User: The target is Carrier domain-containing protein: MKNIDKLKKILIEIFKIENIDEITDEMGPNDIKDWDSLAHVELVNALEEEFEINLDVIDISRMYTIGDIKKILNKYEVEI

The starting minibinder is: SDEEELEELEELLSPEARRLADRAAELLIDADEAGGFDPEVVIEVMRMARAAVGESGELQRVFRRVVVLKARRIRRERQ

Predicted complex (target, then binder):
């Protein structure tokens, strides 16, 4: 399974997305209804488990959009 | 069920890790009820959890417990 497909599965499950094709890199908590504080913690935990990485808190606080998540994963050598 | 999952996680978590999950659940649920996404609470919870448990496997189990506690609270409020 490609890394992007793994990320899409995580996003669908955590944010309860019905149509992943409508999600853009510019979307964040203001655009995705179910993106609350607990969902953000769930997201971080799922990313760390799936990709076997340890995100520092600065990077966690900078995951404001879907695009930010992709950029930070690339920083940790998870090619998206 | 939520209760069965919590019982399974209880066997896999130290008492300290369980108390941490309970406190984290309260902080996150209260923040979300107060105004939705709060990155400062997210950071605080992540720092607190990592300092207390250290091991990535136990950290994952802590947050699994947090998720189940929130789901149970929502279900009970609907009754």
């Amino acid at each position: 399974m490609k890394n992007i497909d793994k990320l899409k599965k995580i996003l669908i499950e955590i944010f309860k997305i019905e149509n992943i094709d409508e999600i853009t890199d510019e979307m964040g908590p203001n655009d995705i209804k179910d993106w609350d504080s607990l969902a953000h913690v769930e997201l971080v935990n799922a990313l760390e488990e799936e990709f076997e990485i340890n995100l520092d808190v600065i990077d966690i606080s900078r995951m404001y959009t879907i695009g930010d998540i992709k950029k930070i994963l690339n920083k940790y050598e998870v090619e998206i | 069920s939520d209760e069965e999952e919590l019982e399974e996680l209880e066997e896999l978590l130290s008492p300290e890790a369980r108390r941490l999950a309970d406190r984290a659940a309260e902080l996150l649920i209260d923040a979300d009820e107060a105004g939705g996404f709060d990155p400062e609470v997210v950071i605080e919870v992540m720092r607190m959890a990592r300092a207390a448990v250290g091991e990535s496997g136990e950290l994952q189990r802590v947050f699994r417990r947090v998720v189940v506690l929130k789901a149970r609270r929502i279900r009970r409020e609907r009754q």

Expert: Every structure and binding outcome here comes from prediction, not measurement.

User: The first round is D38→P, in a binder loop whose backbone hydrogen-bonds to target S37 at this position. What happens?

Expert: The calculation disfavors it, and no reliable pose emerges. Proline lacks a backbone NH and stiffens the loop, which may cost that bond. The starting design remains the template, the best so far.

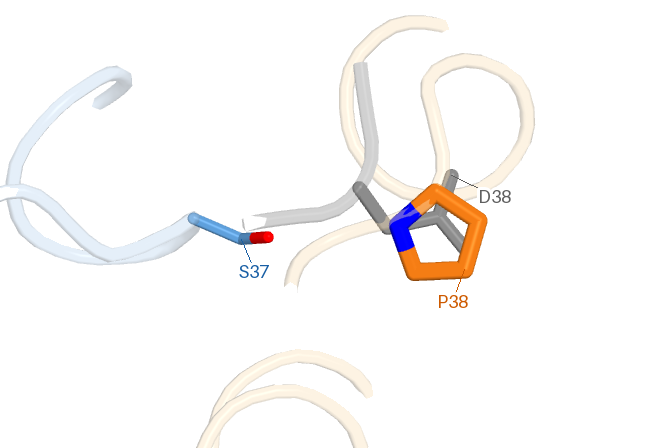
D38→P overlaid on the earlier pose near target S37, with the old side chain gray, the new orange and the target blue. Only one of the repeated predictions is pictured each time, with dashes for its possible hydrogen bonds; the text goes by what most predictions agree on, which may be fewer bonds.

User: And R50→K? This helix 3 arginine forms a salt bridge with target E48 and bonds to the target's L55 backbone.

Expert: It is predicted to be harmless, without displacing the template. Lysine keeps both interactions and adds a hydrogen bond to target N54, while binder R47 leaves target V57. Either positive side chain seems adequate.

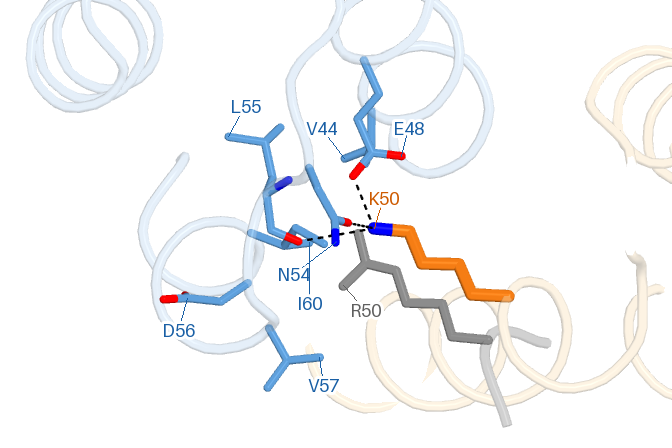
R50→K near target E48, N54 and L55.

User: What about A31→L, where the helix 2 alanine only grazes target S37?

Expert: This is predicted to impair binding severely. No dependable pose is available to explain why, though leucine may be too bulky here.

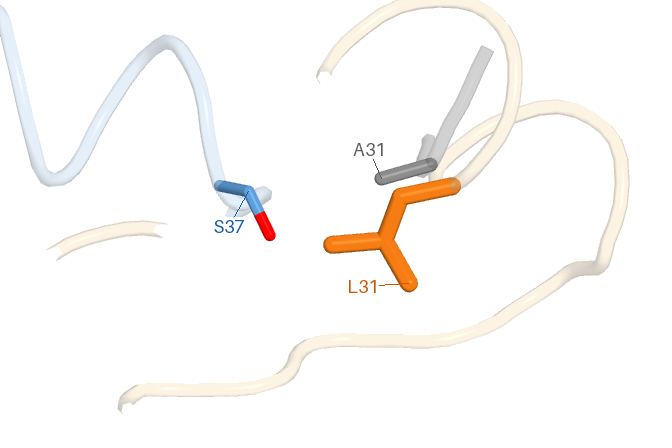
A31→L beside target S37.

User: Binder E40, in helix 3, has no lasting target contact. How does E40→D fare?

Expert: It is computed to be neutral, and the template stays. Aspartate does not engage the target either, probably explaining the indifference.

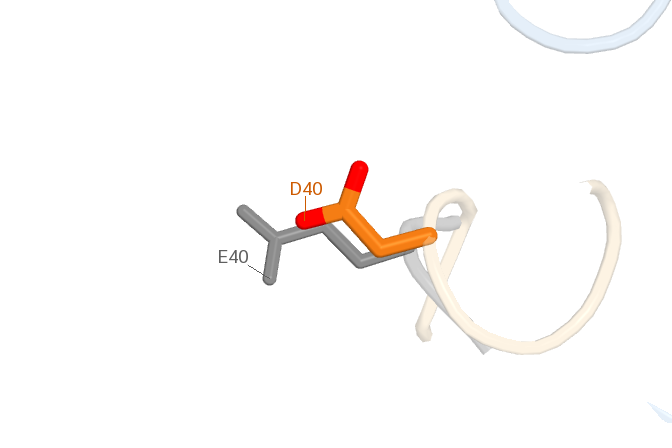
E40→D, with no target residue near enough to draw.

User: Next is D32→L+D38→G+Q60→I. Binder D32 hydrogen-bonds to target S37 and the S37 and L38 backbone, close to the like-charged D36. Binder D38 bonds to target S37, and Q60, in helix 4, rests against target N45 and E49.

Expert: The calculation strongly favors this combination, which becomes the template. The pose shifts: L32 lies against target D36, S37 and L38, G38 keeps the backbone bond, and I60 has no steady partner. Binder G36 and R61 gain backbone hydrogen bonds to target S37 and N45 respectively, and binder M46 reaches target V44, while binder R50 loses its salt bridge. Glycine's flexibility may help the binder resettle, but no single mutation can be credited.

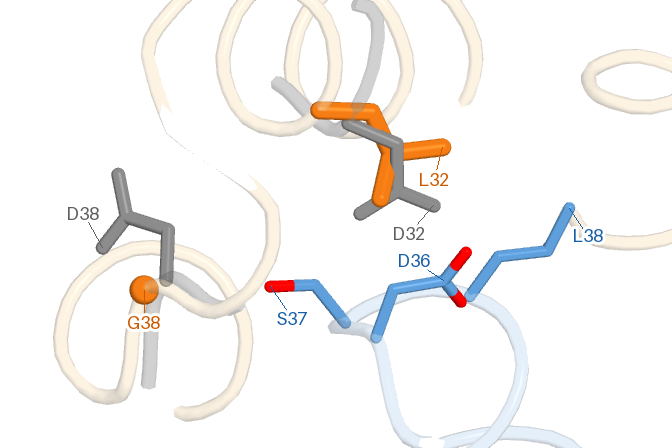
D32→L and D38→G near target D36, S37 and L38.

User: What of G36→Y+M46→L+R64→L? The loop glycine bonds to target S37, and the methionine covers target V41, V44, V57 and I60. The helix 4 arginine touches target V41, bonds to N45 and pairs with E48.

Expert: Together they are predicted to be very harmful. Y36 merely brushes target S37, L46 retains only target V57 and I60, and L64 only target N45. Binder F37 also loses its packing. Both polar and hydrophobic losses could contribute.

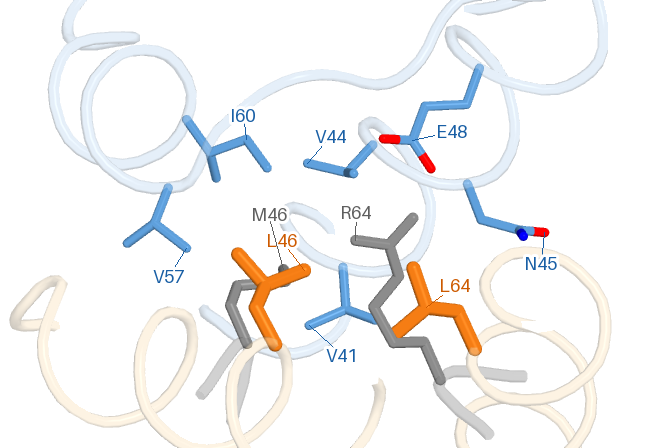
R64→L and M46→L near target V41, N45, E48 and I60.

User: Binder V68, in helix 4, sits against target L38, V41 and E42. What does V68→E do?

Expert: It is computed to be highly unfavorable. Glutamate bonds to target N45 but gives up L38 and V41 and brings negative charge beside target E42. Repulsion and lost hydrophobic packing are the likely costs.

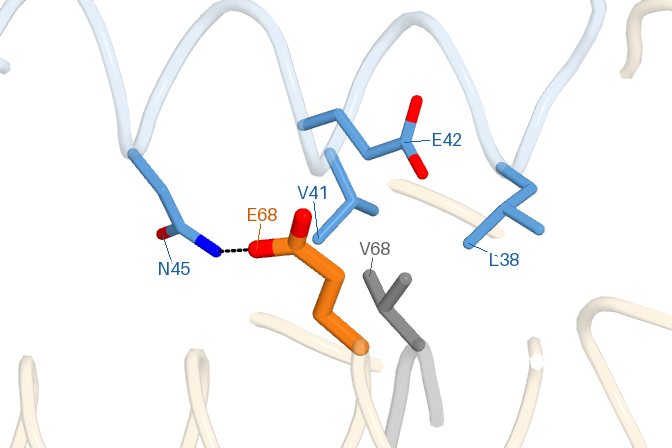
V68→E among target L38, V41, E42 and N45.

User: And V68→W, at that same patch?

Expert: The calculation strongly disfavors it and yields no trustworthy pose. Tryptophan is hydrophobic, but probably too large for the space valine occupies.

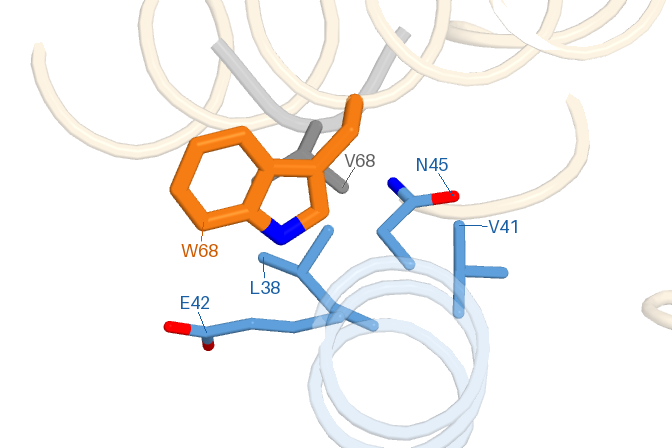
V68→W among target L38, V41, E42 and N45.

User: How about L32→Q+R64→Y+V68→F? The leucine touches target D36, S37 and L38; the arginine, target V41, N45 and E48; the valine, target L38, V41 and E42.

Expert: Binding is predicted to be greatly impaired. Without a credible pose the cause is uncertain, though removing a positive charge and crowding valine's site are plausible.

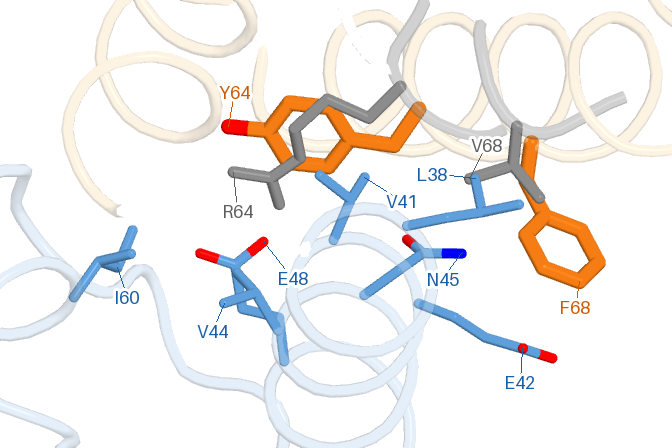
R64→Y and V68→F near target L38, V41, N45 and E48.

User: Next comes L28→Q+L32→D+A71→I. Binder L28, in helix 2, contacts target S37 and V41; L32 meets target D36 through L38; and A71, in helix 4, touches target L38.

Expert: This set is computed to be unfavorable. Q28 and D32 both hydrogen-bond to target S37, and I71 still meets target L38, but binder G36 and G38 lose their bonds to S37. The new polar groups may compete with the loop.

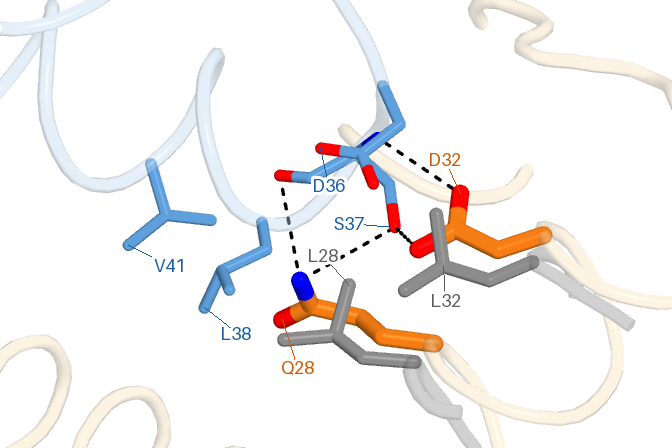
L32→D and L28→Q near target D36, S37, L38 and V41.

User: What about I43→V, where helix 3 leans on target V57 and S61?

Expert: It is predicted to be harmless, leaving the template unchanged. Valine keeps both contacts, so isoleucine's extra carbon appears dispensable.

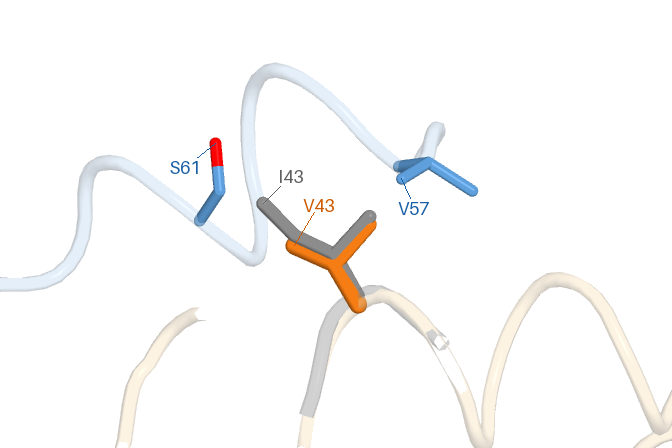
I43→V beside target V57 and S61.

User: And L32→Y+V42→S+R64→Y? The leucine meets target D36 through L38, the helix 3 valine target S37 and H40, and the arginine target V41, N45 and E48.

Expert: The trio is heavily disfavored by the calculation. Y32 keeps only target D36, and S42 scarcely reaches the target. Y64 lies against target V44, N45 and E48 without arginine's salt bridge or hydrogen bond. Any of these losses could matter.

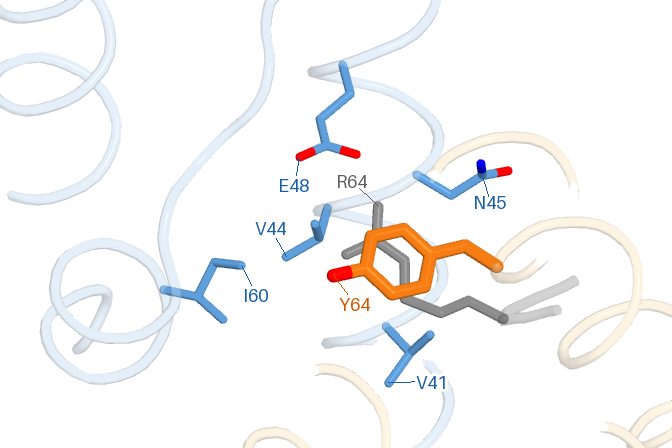
R64→Y near target V44, N45 and E48.

User: Binder G57, in helix 4, just brushes target N54. What does G57→Q do?

Expert: It is predicted to impair binding. Glutamine makes fuller contact with target N54, but binder R61 trades target N45 for the I53 backbone, perhaps a poor exchange.

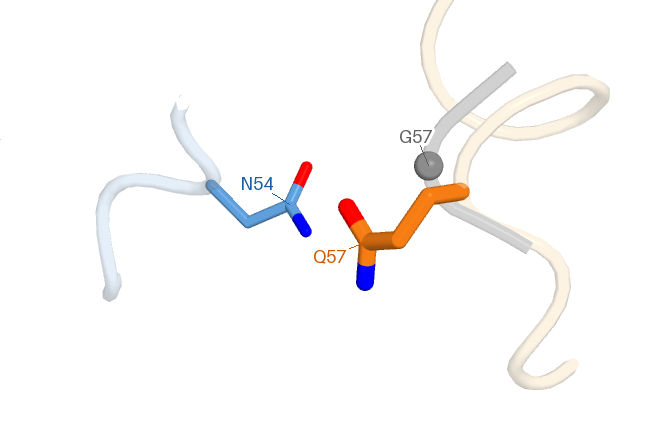
G57→Q beside target N54.

User: How does G36→T+R64→H+V68→L fare? The glycine bonds to target S37, the arginine to target N45 and E48, and the valine contacts target L38, V41 and E42.

Expert: It is computed to be very unfavorable. T36 has no stable contact, H64 only hydrogen-bonds to target E48, and L68 touches only target E42. All three sites seem to suffer, so the blame cannot be divided.

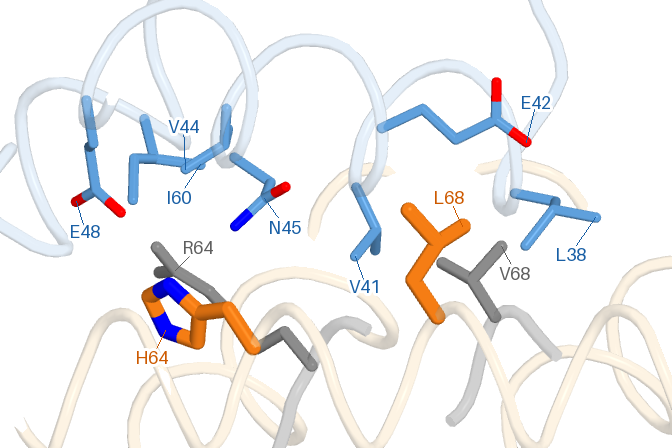
R64→H and V68→L near target V41, E42, N45 and E48.

User: What about R64→H alone, replacing the arginine that meets target V41, N45 and E48?

Expert: That mutation is itself predicted to be very harmful. Histidine touches target N45 and hydrogen-bonds to E48, but the salt bridge disappears, as does binder R61's to the same glutamate. The site likely needs arginine's reach and charge, which the leucine and tyrosine variants also lack.

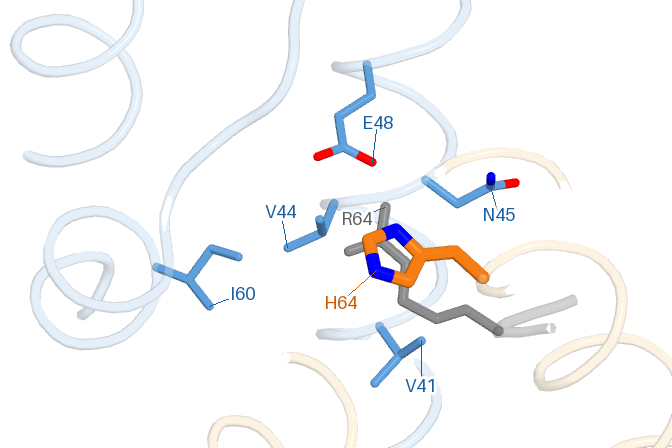
R64→H near target V41, N45 and E48.

User: And L32→D alone, where leucine rests against target D36, S37 and L38?

Expert: This reversion is predicted to improve binding and becomes the template. Aspartate again hydrogen-bonds to target S37 and the S37 and L38 backbone, although binder G36 loses its bonds there. Aspartate suits the exposed NH groups at the start of a helix, which probably outweighs repulsion from target D36. The earlier setback with L28→Q+L32→D+A71→I therefore likely involves the other mutations.

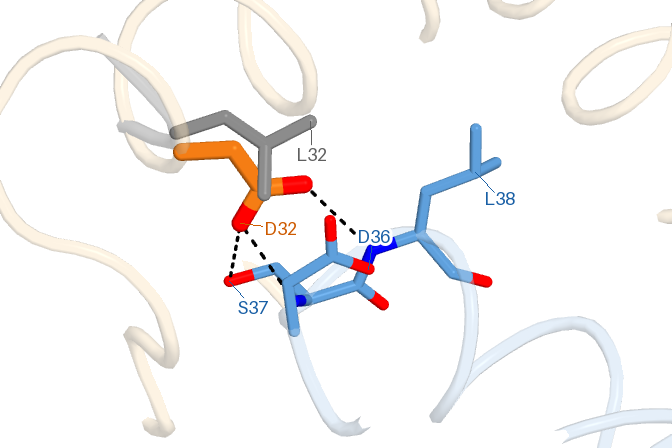
L32→D near target D36, S37 and L38.

User: Binder F37, in the loop, touches target P29, D36 and H40. What about F37→I?

Expert: The calculation is indifferent, so the template keeps phenylalanine. Isoleucine reaches the same residues, suggesting that an aromatic ring is unnecessary.

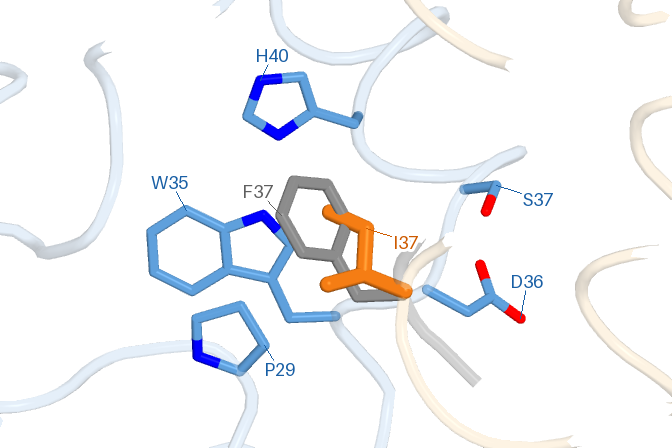
F37→I near target P29, D36 and H40.

User: What happens with I43→Y+R64→W+V68→M? The isoleucine touches target V57 and S61, the arginine bonds to target N45 and E48, and the valine meets target L38, V41 and E42.

Expert: They are predicted to impair binding sharply. Y43 keeps its partners, but W64 touches only target V41, and M68 exchanges target L38 and V41 for N45. The missing salt bridge and altered packing are plausible causes.

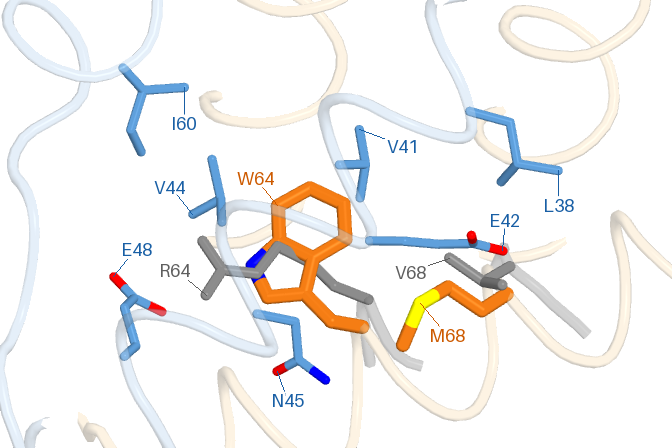
V68→M and R64→W near target V41, E42, N45 and E48.

User: Which design is best overall?

Expert: The template carrying D38→G+Q60→I, which the calculation strongly favors over the start. Neither mutation is tested alone. Its sequence is: SDEEELEELEELLSPEARRLADRAAELLIDADEAGGFGPEVVIEVMRMARAAVGESGELIRVFRRVVVLKARRIRRERQ

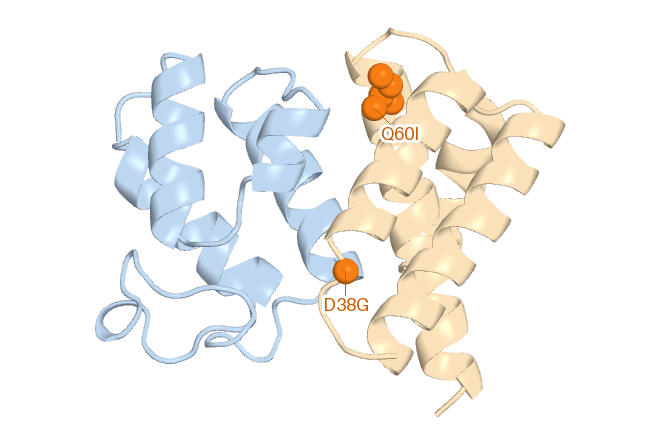
The final complex, with the target pale blue, the binder pale orange and side chains differing from the start as orange spheres.

User: What does this target want from a binder?

Expert: The predictions favor hydrogen bonds where the target's S37 helix begins, supplied by aspartate at binder position 32 and the loop backbone at 38. They also favor long, positive side chains facing the target's acids: binder R64 and R61 pair with target E48, while binder R72 and R75 pair with target E42 and D36. Of these arginines, only R64 is tested by mutation.

Hydrophobic packing completes the modelled interface. Compact binder V68 fits against target L38 and V41, and binder M46 covers target V41, V44 and I60, supported by binder L28, V42 and A71. Binder positions 37 and 43 tolerate somewhat smaller hydrophobic residues.

In the binder, the predictions argue against proline at 38, leucine at 31, glutamine at 57, negative charge or great bulk at 68, and replacing arginine at 64.